Researcher: A proline in one of the target's loops sits in a cradle of binder side chains. The target is a peptidylprolyl isomerase from rosids, possibly just one domain: MNFLLLSGKLTDGTVFDTNFDRGDAMEFELGSGQVMEGWDQGLLGMCVGERRKLKILPKLGFGEDPPPSIPGGATLIFDTQLVSVNEKPSSGGDTTDDESLAYWR

The starting binder is a nanobody, numbered straight along its chain: QVQLQESGGGLVQAGGSLRLSCAASAAISSLFWIGWYRQAPGKERAAAAAATRIGDIYAADSVKGRFTISRDNAKNTVYLQMNSLKPEDTAVYYCAAQLSPVILKTYWGQGTQVTVSS

Structure prediction before any mutation:
Amino acid sequence: MNFLLLSGKLTDGTVFDTNFDRGDAMEFELGSGQVMEGWDQGLLGMCVGERRKLKILPKLGFGEDPPPSIPGGATLIFDTQLVSVNEKPSSGGDTTDDESLAYWR
Amino acid sequence: QVQLQESGGGLVQAGGSLRLSCAASAAISSLFWIGWYRQAPGKERAAAAAATRIGDIYAADSVKGRFTISRDNAKNTVYLQMNSLKPEDTAVYYCAAQLSPVILKTYWGQGTQVTVSS
Repeated sequence: MNFLLLSGKLTDGTVFDTNFDRGDAMEFELGSGQVMEGWDQGLLGMCVGERRKLKILPKLGFGEDPPPSIPGGATLIFDTQLVSVNEKPSSGGDTTDDESLAYWR
Repeated sequence: QVQLQESGGGLVQAGGSLRLSCAASAAISSLFWIGWYRQAPGKERAAAAAATRIGDIYAADSVKGRFTISRDNAKNTVYLQMNSLKPEDTAVYYCAAQLSPVILKTYWGQGTQVTVSS
């Protein structure tokens, strides 16, 4: 599980969403098909604490059925920050192999 | 998972008004967007009005000035106030929402019929 902050924009600079102001990290599983393909590809190898900007062409983004406020065929720009991997963000403890299981196995 | 349940549909004369309600099982302030689609018989379902969690409002040109979307976060409910109704507004109206801009799943209600008689 990955926990991210994000800000999503169109190429003209219009922000359509952000959770940076709230600090509520978004939870998802990378590589599972849960998220748009541009995210599965663009976040590979991302380190905890890293900020990364993604430019996602339409076929890797919303495709043909965009959300109501987003034009069809839009290129998406996401600013992202990886908060944690395989741990809930509030833990902050030792996470070598996500050991909520390791010593409690 | 978000469950959505519409109410408030019915039969109304042209020029009249209705208010649709959509109760959500999750805090509507946490959804990327929540809003209303409609599908007239023989036509494609199309967005009518929606609100994003950052405060943006969308309304289709065909309903601008007549339909107003609003929310009551304490009740987890979004409303569609429909004024100056026309026979062309006859459709099944669906509440819809998306949890996050990157998770592509859209949640749908069961739909409520609005019929506008001339």

Modeller: That proline is P68, cradled by the binder's W33, Y37, A47, A50 and Y58. The binder's CDR2 also reaches the target's strand at F16 and D17, while CDR3 lies against the target's M26, M36, W39 and F78. All structures and effects on binding here are computed, not measured.

Researcher: Does the R53I/I103V candidate hold the target as well as the start?

Modeller: No, its predicted hold is far weaker, and no reliable bound arrangement emerges. In CDR2, R53 forms a salt bridge with the target's D17, which isoleucine cannot make. In CDR3, I103 only grazes the target's Q34 and V35. Either mutation could be responsible, and the start remains the working design.

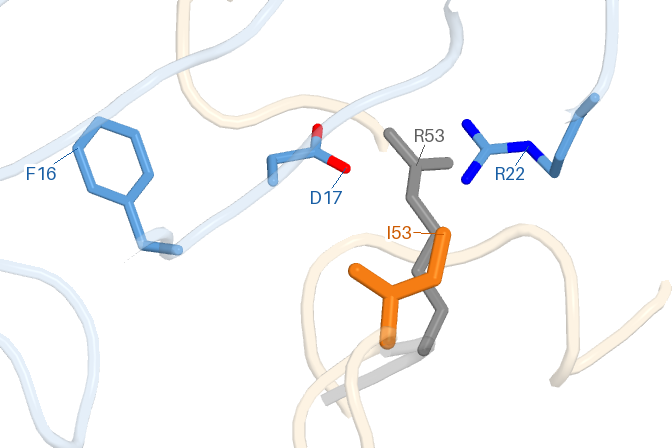
R53I near the target's F16, D17 and R22, with the old side chain gray, the new one orange and target residues blue. Dashes in these pictures mark polar contacts in a single prediction; the discussion ignores those that don't recur across predictions.

Researcher: How should V102P rank against the working design?

Modeller: Far above it in predicted binding, so it is carried forward. At this CDR3 position, valine touches the target's M26, M36, W39 and F78. Proline meets M26, V35 and W39 and keeps the backbone hydrogen bond to M36. Its binder neighbours gain contacts, P101 with F78 and I103 with M26, so the ring may settle the loop into a better fit.

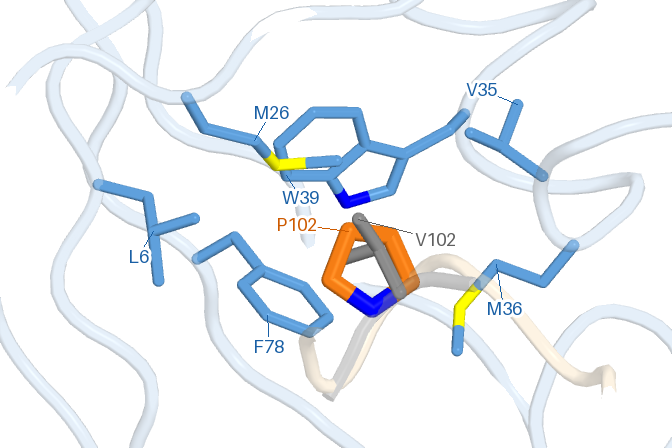
V102P among the target's M26, V35, M36, W39 and F78.

Researcher: Would F32H be expected to raise or lower binding?

Modeller: Lower it, and by a lot. In CDR1, F32 spans the target's F16, D17 and P67. Histidine adds a hydrogen bond to D17 but loses P67, and the binder's L104 leaves the target's F62. A nonpolar ring bridging strand and loop seems worth more than the new polar bond.

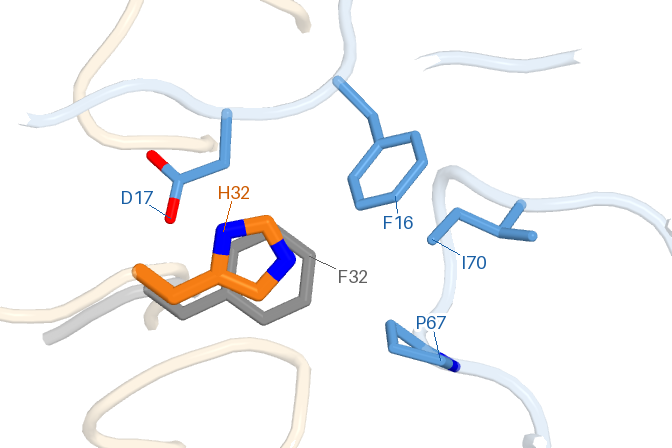
F32H beside the target's F16, D17 and P67.

Researcher: Is P102E/T106I worse at binding than the working design?

Modeller: No, it is predicted to be better, and both mutations are kept. Glutamate retains the target's V35 and W39 and the backbone bond to M36. The loop loses contacts with the target's M26, while the binder's P101 gains L5. Position 106 has no lasting contact before or after. With no new salt bridge, the gain is hard to explain, and neither mutation can take sole credit.

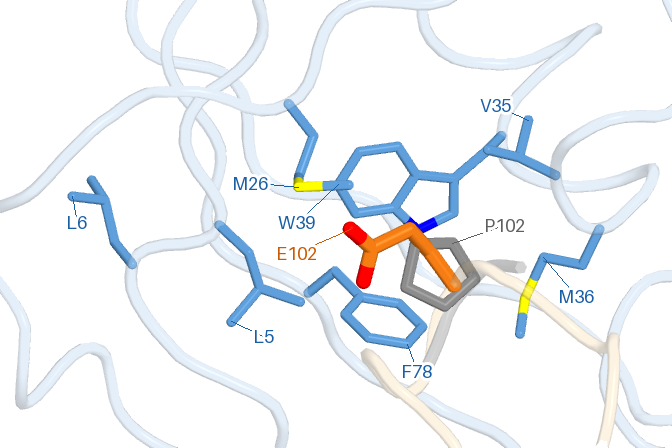
P102E with the target's L5, M26, V35, M36 and W39.

Researcher: Consider I54L/P101W. Does it raise, lower or preserve binding?

Modeller: It sharply lowers predicted binding, leaving no trustworthy complex. In the working design, I54 of CDR2 covers the target's V15, F16, D17 and F20, and P101 nestles against L5, F16, D17 and F78. Tryptophan may be too bulky for that space, though leucine's different branching could also hurt.

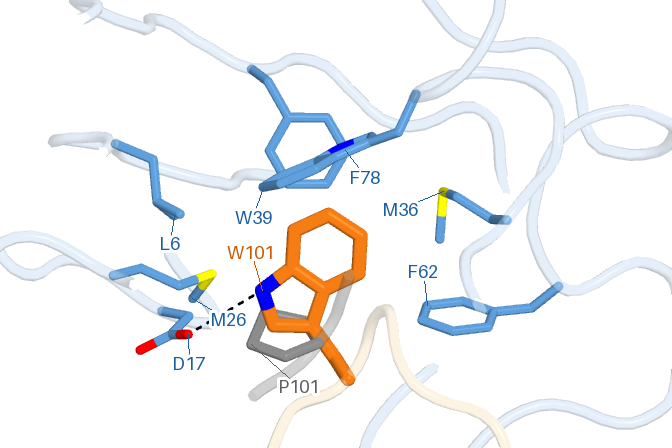
P101W amid the target's D17, M26, W39, F62 and F78.

Researcher: Does R53K hold on as well as the working design?

Modeller: No, it is predicted to hold less well. Lysine keeps the positive charge but loses the salt bridge to the target's D17 and lies near the like-charged R22. The nanobody shifts, pulling its F32 off the target's F16 and D17. Arginine's reach and broad, forked tip probably matter beyond charge alone.

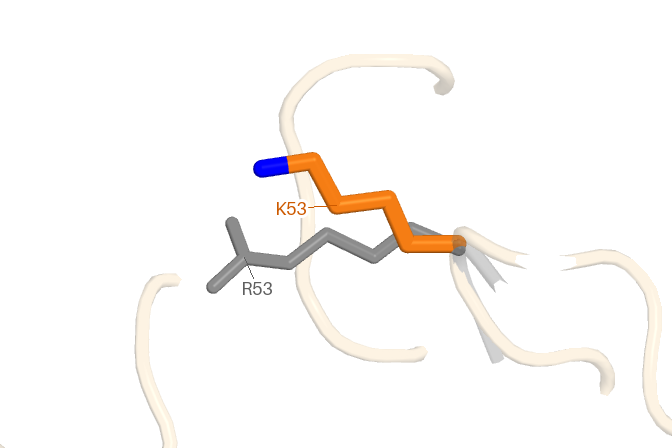
R53K, with the old binder laid onto the new pose and no target residue near enough to draw.

Researcher: Where does E102V rank?

Modeller: Far below the working design in predicted binding. Valine recovers its original contacts with the target's M26, M36, W39 and F78, but the binder's P101 loses L5, and its Y37 and A47 come away from P68. More nonpolar contact here may cost the fit elsewhere. Since I106 is still present, this does isolate a preference for glutamate over valine.

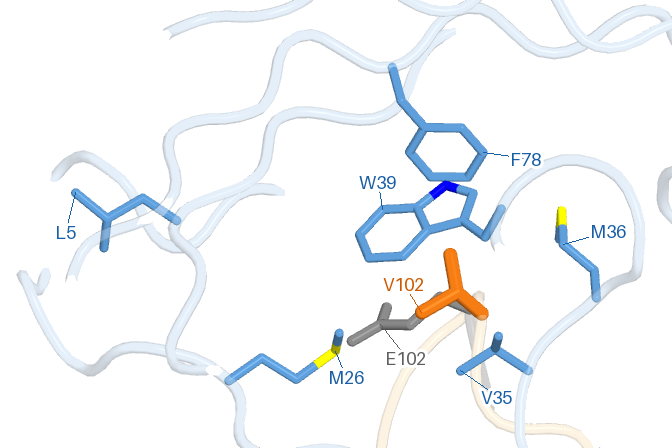
E102V among the target's M26, V35, M36, W39 and F78.

Researcher: Would Y58T/P101W raise or lower binding?

Modeller: Most likely lower it greatly, and no dependable placement is found. Y58 in CDR2 rests on the target's P68 and S69, and threonine offers much less surface. Both candidates with P101W lose a defined complex, which casts suspicion on its bulk, but it never appears alone.

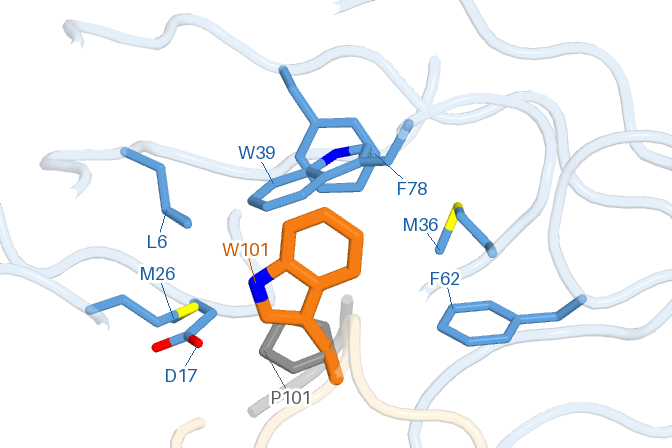
P101W surrounded by the target's D17, M36, W39, F62 and F78.

Researcher: Is R53Y/Y58H a worse binder than the working design?

Modeller: Yes, far worse by prediction. Y53 trades the salt bridge with the target's D17 for a hydrogen bond to the F16 backbone, and H58 keeps P68 but loses S69. The binder moves, and its F32 again leaves the strand. That resembles R53K, although the mutations cannot be separated here.

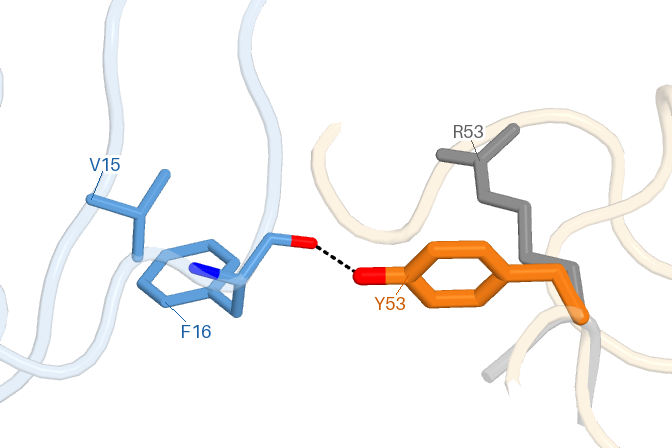
R53Y near the target's V15 and F16, with the old binder laid onto the new pose.

Researcher: Consider W33Y. What does it do to binding?

Modeller: It lowers predicted binding steeply. W33 in CDR1 lies against the target's P67 and P68, and proline rings stack well on aromatic faces. Tyrosine reaches only P68, and the binder slides, bringing its E102 near the target's D17, another negative charge. The smaller ring may be unable to hold the loop in register.

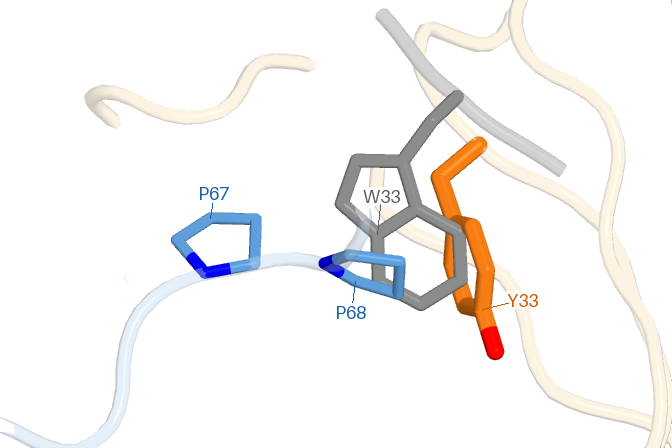
W33Y against the target's P67 and P68.

Researcher: Does R53G/Y58K keep the same hold on the target?

Modeller: No, the modelled hold is much weaker. Neither new residue makes a stable contact, so the salt bridge to the target's D17 and the ring against P68 and S69 vanish together. The binder is displaced, with its E102 again close to D17. Either loss could contribute.

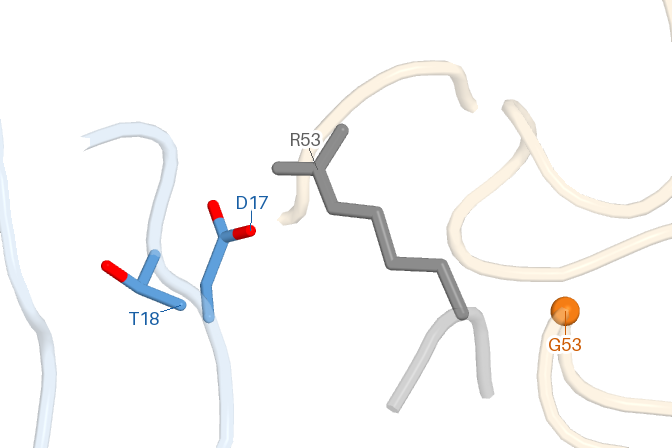
R53G near the target's D17 and T18.

Researcher: How should I103T rank?

Modeller: Far below the working design, according to the prediction. Isoleucine and threonine both just brush the target's M26, Q34 and V35, and nearby binder residues even gain contacts, so the contacts don't explain the drop. Perhaps the larger nonpolar side chain supports the shape of CDR3.

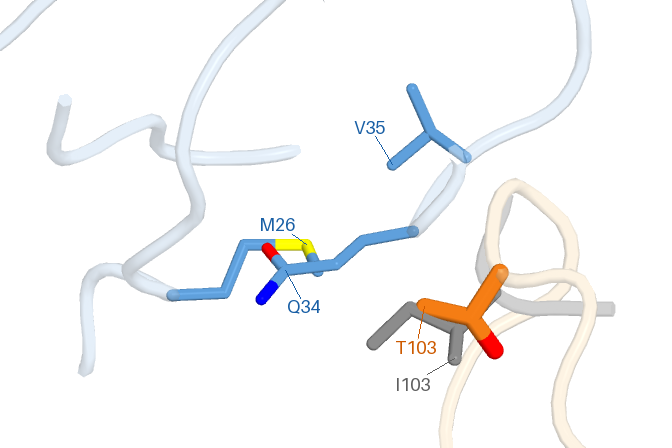
I103T beside the target's M26, Q34 and V35.

Researcher: Would W33F be expected to raise or lower binding?

Modeller: Lower it substantially. Phenylalanine still touches the target's P67 and P68, yet the binder repositions: its Y37 and A47 lose P68, and its P101 loses L5. Reaching both prolines is apparently not enough, and tryptophan's full breadth may be what seats them.

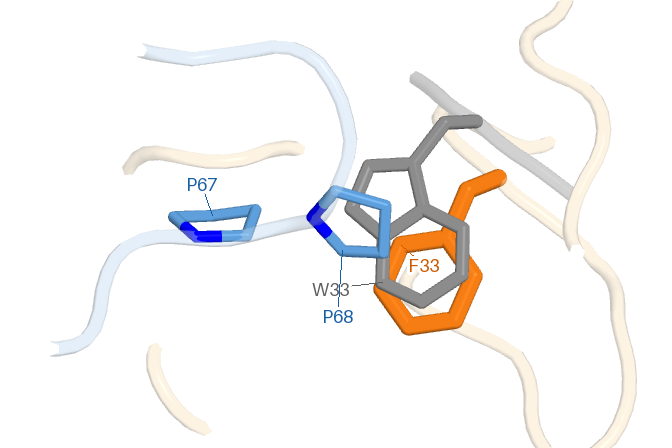
W33F against the target's P67 and P68.

Researcher: Is W33M worse at binding than the working design?

Modeller: Yes, it is computed to be much worse. Methionine keeps the target's P68, loses P67 and touches the target's W104, near the end of that chain. As the binder shifts, its F32 leaves F16 and D17. A flexible nonpolar chain seems a poor substitute for a broad, rigid ring.

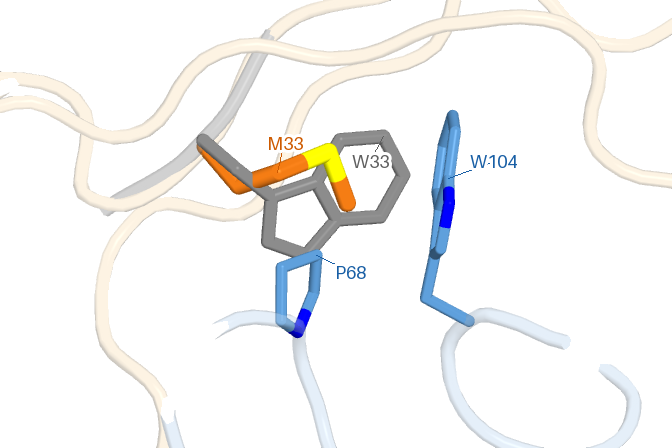
W33M with the target's P68 and W104, the old binder laid onto the new pose.

Researcher: Consider A50L. Does it raise, lower or preserve binding?

Modeller: It lowers it in the prediction. A50 in CDR2 sits against the target's P68, whereas the larger leucine hardly reaches it once the binder has moved. The binder's Y37 also loses P68. Extra bulk probably crowds the proline out of its cradle.

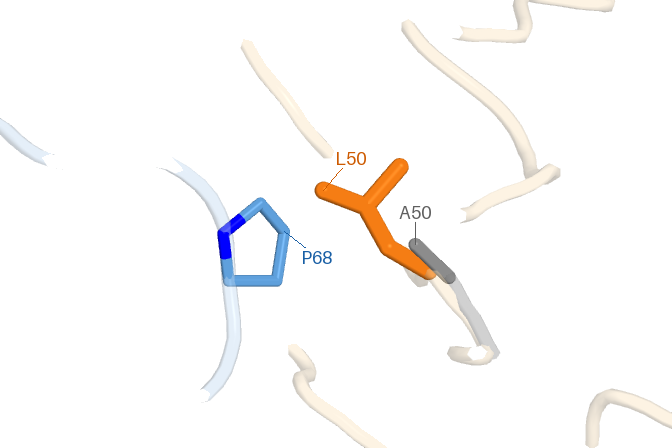
A50L by the target's P68, with the old binder laid onto the new pose.

Researcher: Does E102R hold the target as well as before?

Modeller: No, it is expected to hold less well. Arginine keeps the target's W39 and the backbone bond to M36 but loses V35. Neither residue forms a salt bridge, so shape may matter as much as charge, and the contacts leave that unsettled.

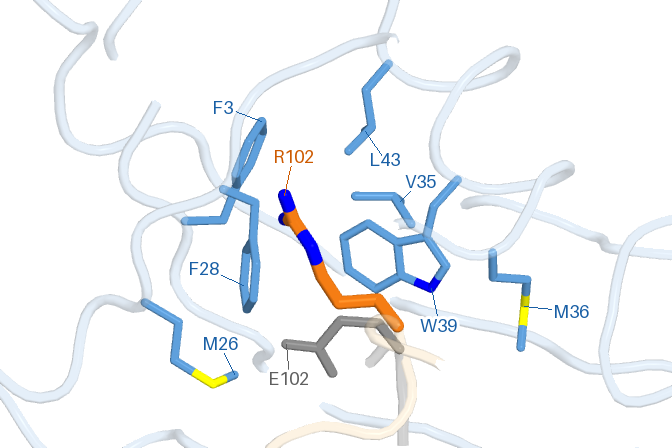
E102R among the target's M26, V35, M36 and W39.

Researcher: How does W33A/Y58W rank against the working design?

Modeller: Far below it in predicted binding. The nanobody docks in another way altogether, with A33 against the target's W104 and W58 against its R105. Both positions abandon P68. Losing the tryptophan at 33 fits the earlier results, but W58 may contribute too.

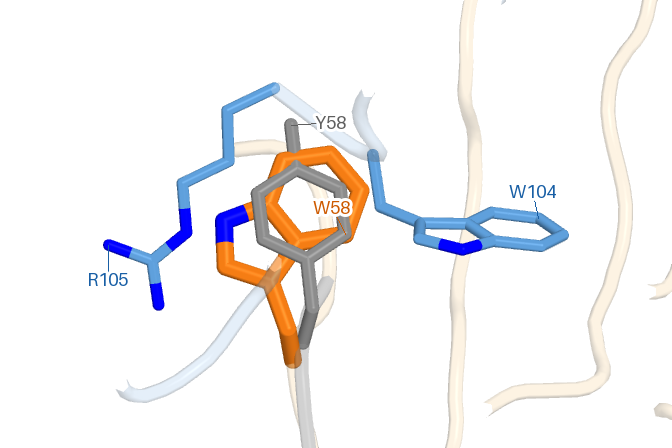
Y58W near the target's W104 and R105, with the old binder laid onto the new pose.

Researcher: Which design is best overall?

Modeller: The one carrying V102E/T106I, reached by way of V102P. It is predicted to bind far better than the start, with moderate confidence in the modelled interface. Its sequence is: QVQLQESGGGLVQAGGSLRLSCAASAAISSLFWIGWYRQAPGKERAAAAAATRIGDIYAADSVKGRFTISRDNAKNTVYLQMNSLKPEDTAVYYCAAQLSPEILKIYWGQGTQVTVSS

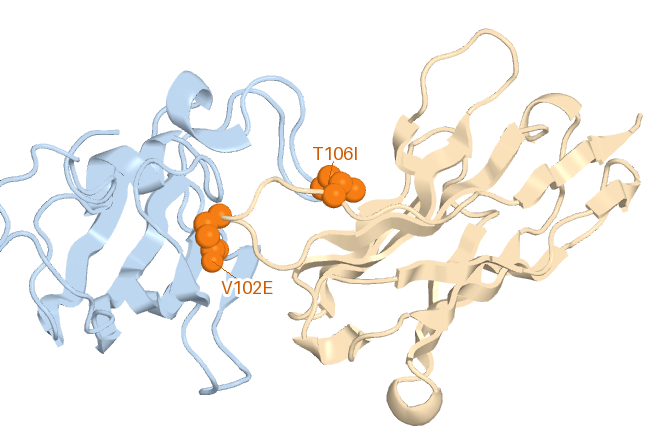
The final complex, target pale blue and binder pale orange, with side chains that differ from the start as orange spheres.

Researcher: So what does this target want from a binder?

Modeller: The predictions favor a close fit around the target's P67 and P68, with tryptophan at binder position 33, a small alanine at 50, and Y37, A47 and Y58 completing the cradle. Along the target's F16 and D17, they favor phenylalanine at 32 and arginine at 53 for the salt bridge. The binder's I54 and P101 add nonpolar contact there, though they and Y58 change only in paired mutations.

In CDR3, the backbone at 102 bonds to the target's M36, and glutamate or proline is preferred over valine. Isoleucine is favored at 103 despite its light contact, and L104 rests on the target's M36 and F62. The predictions argue against shrinking W33, enlarging A50, replacing R53 even with lysine, putting polar residues at 32 or 103, arginine at 102, and probably bulk at 101.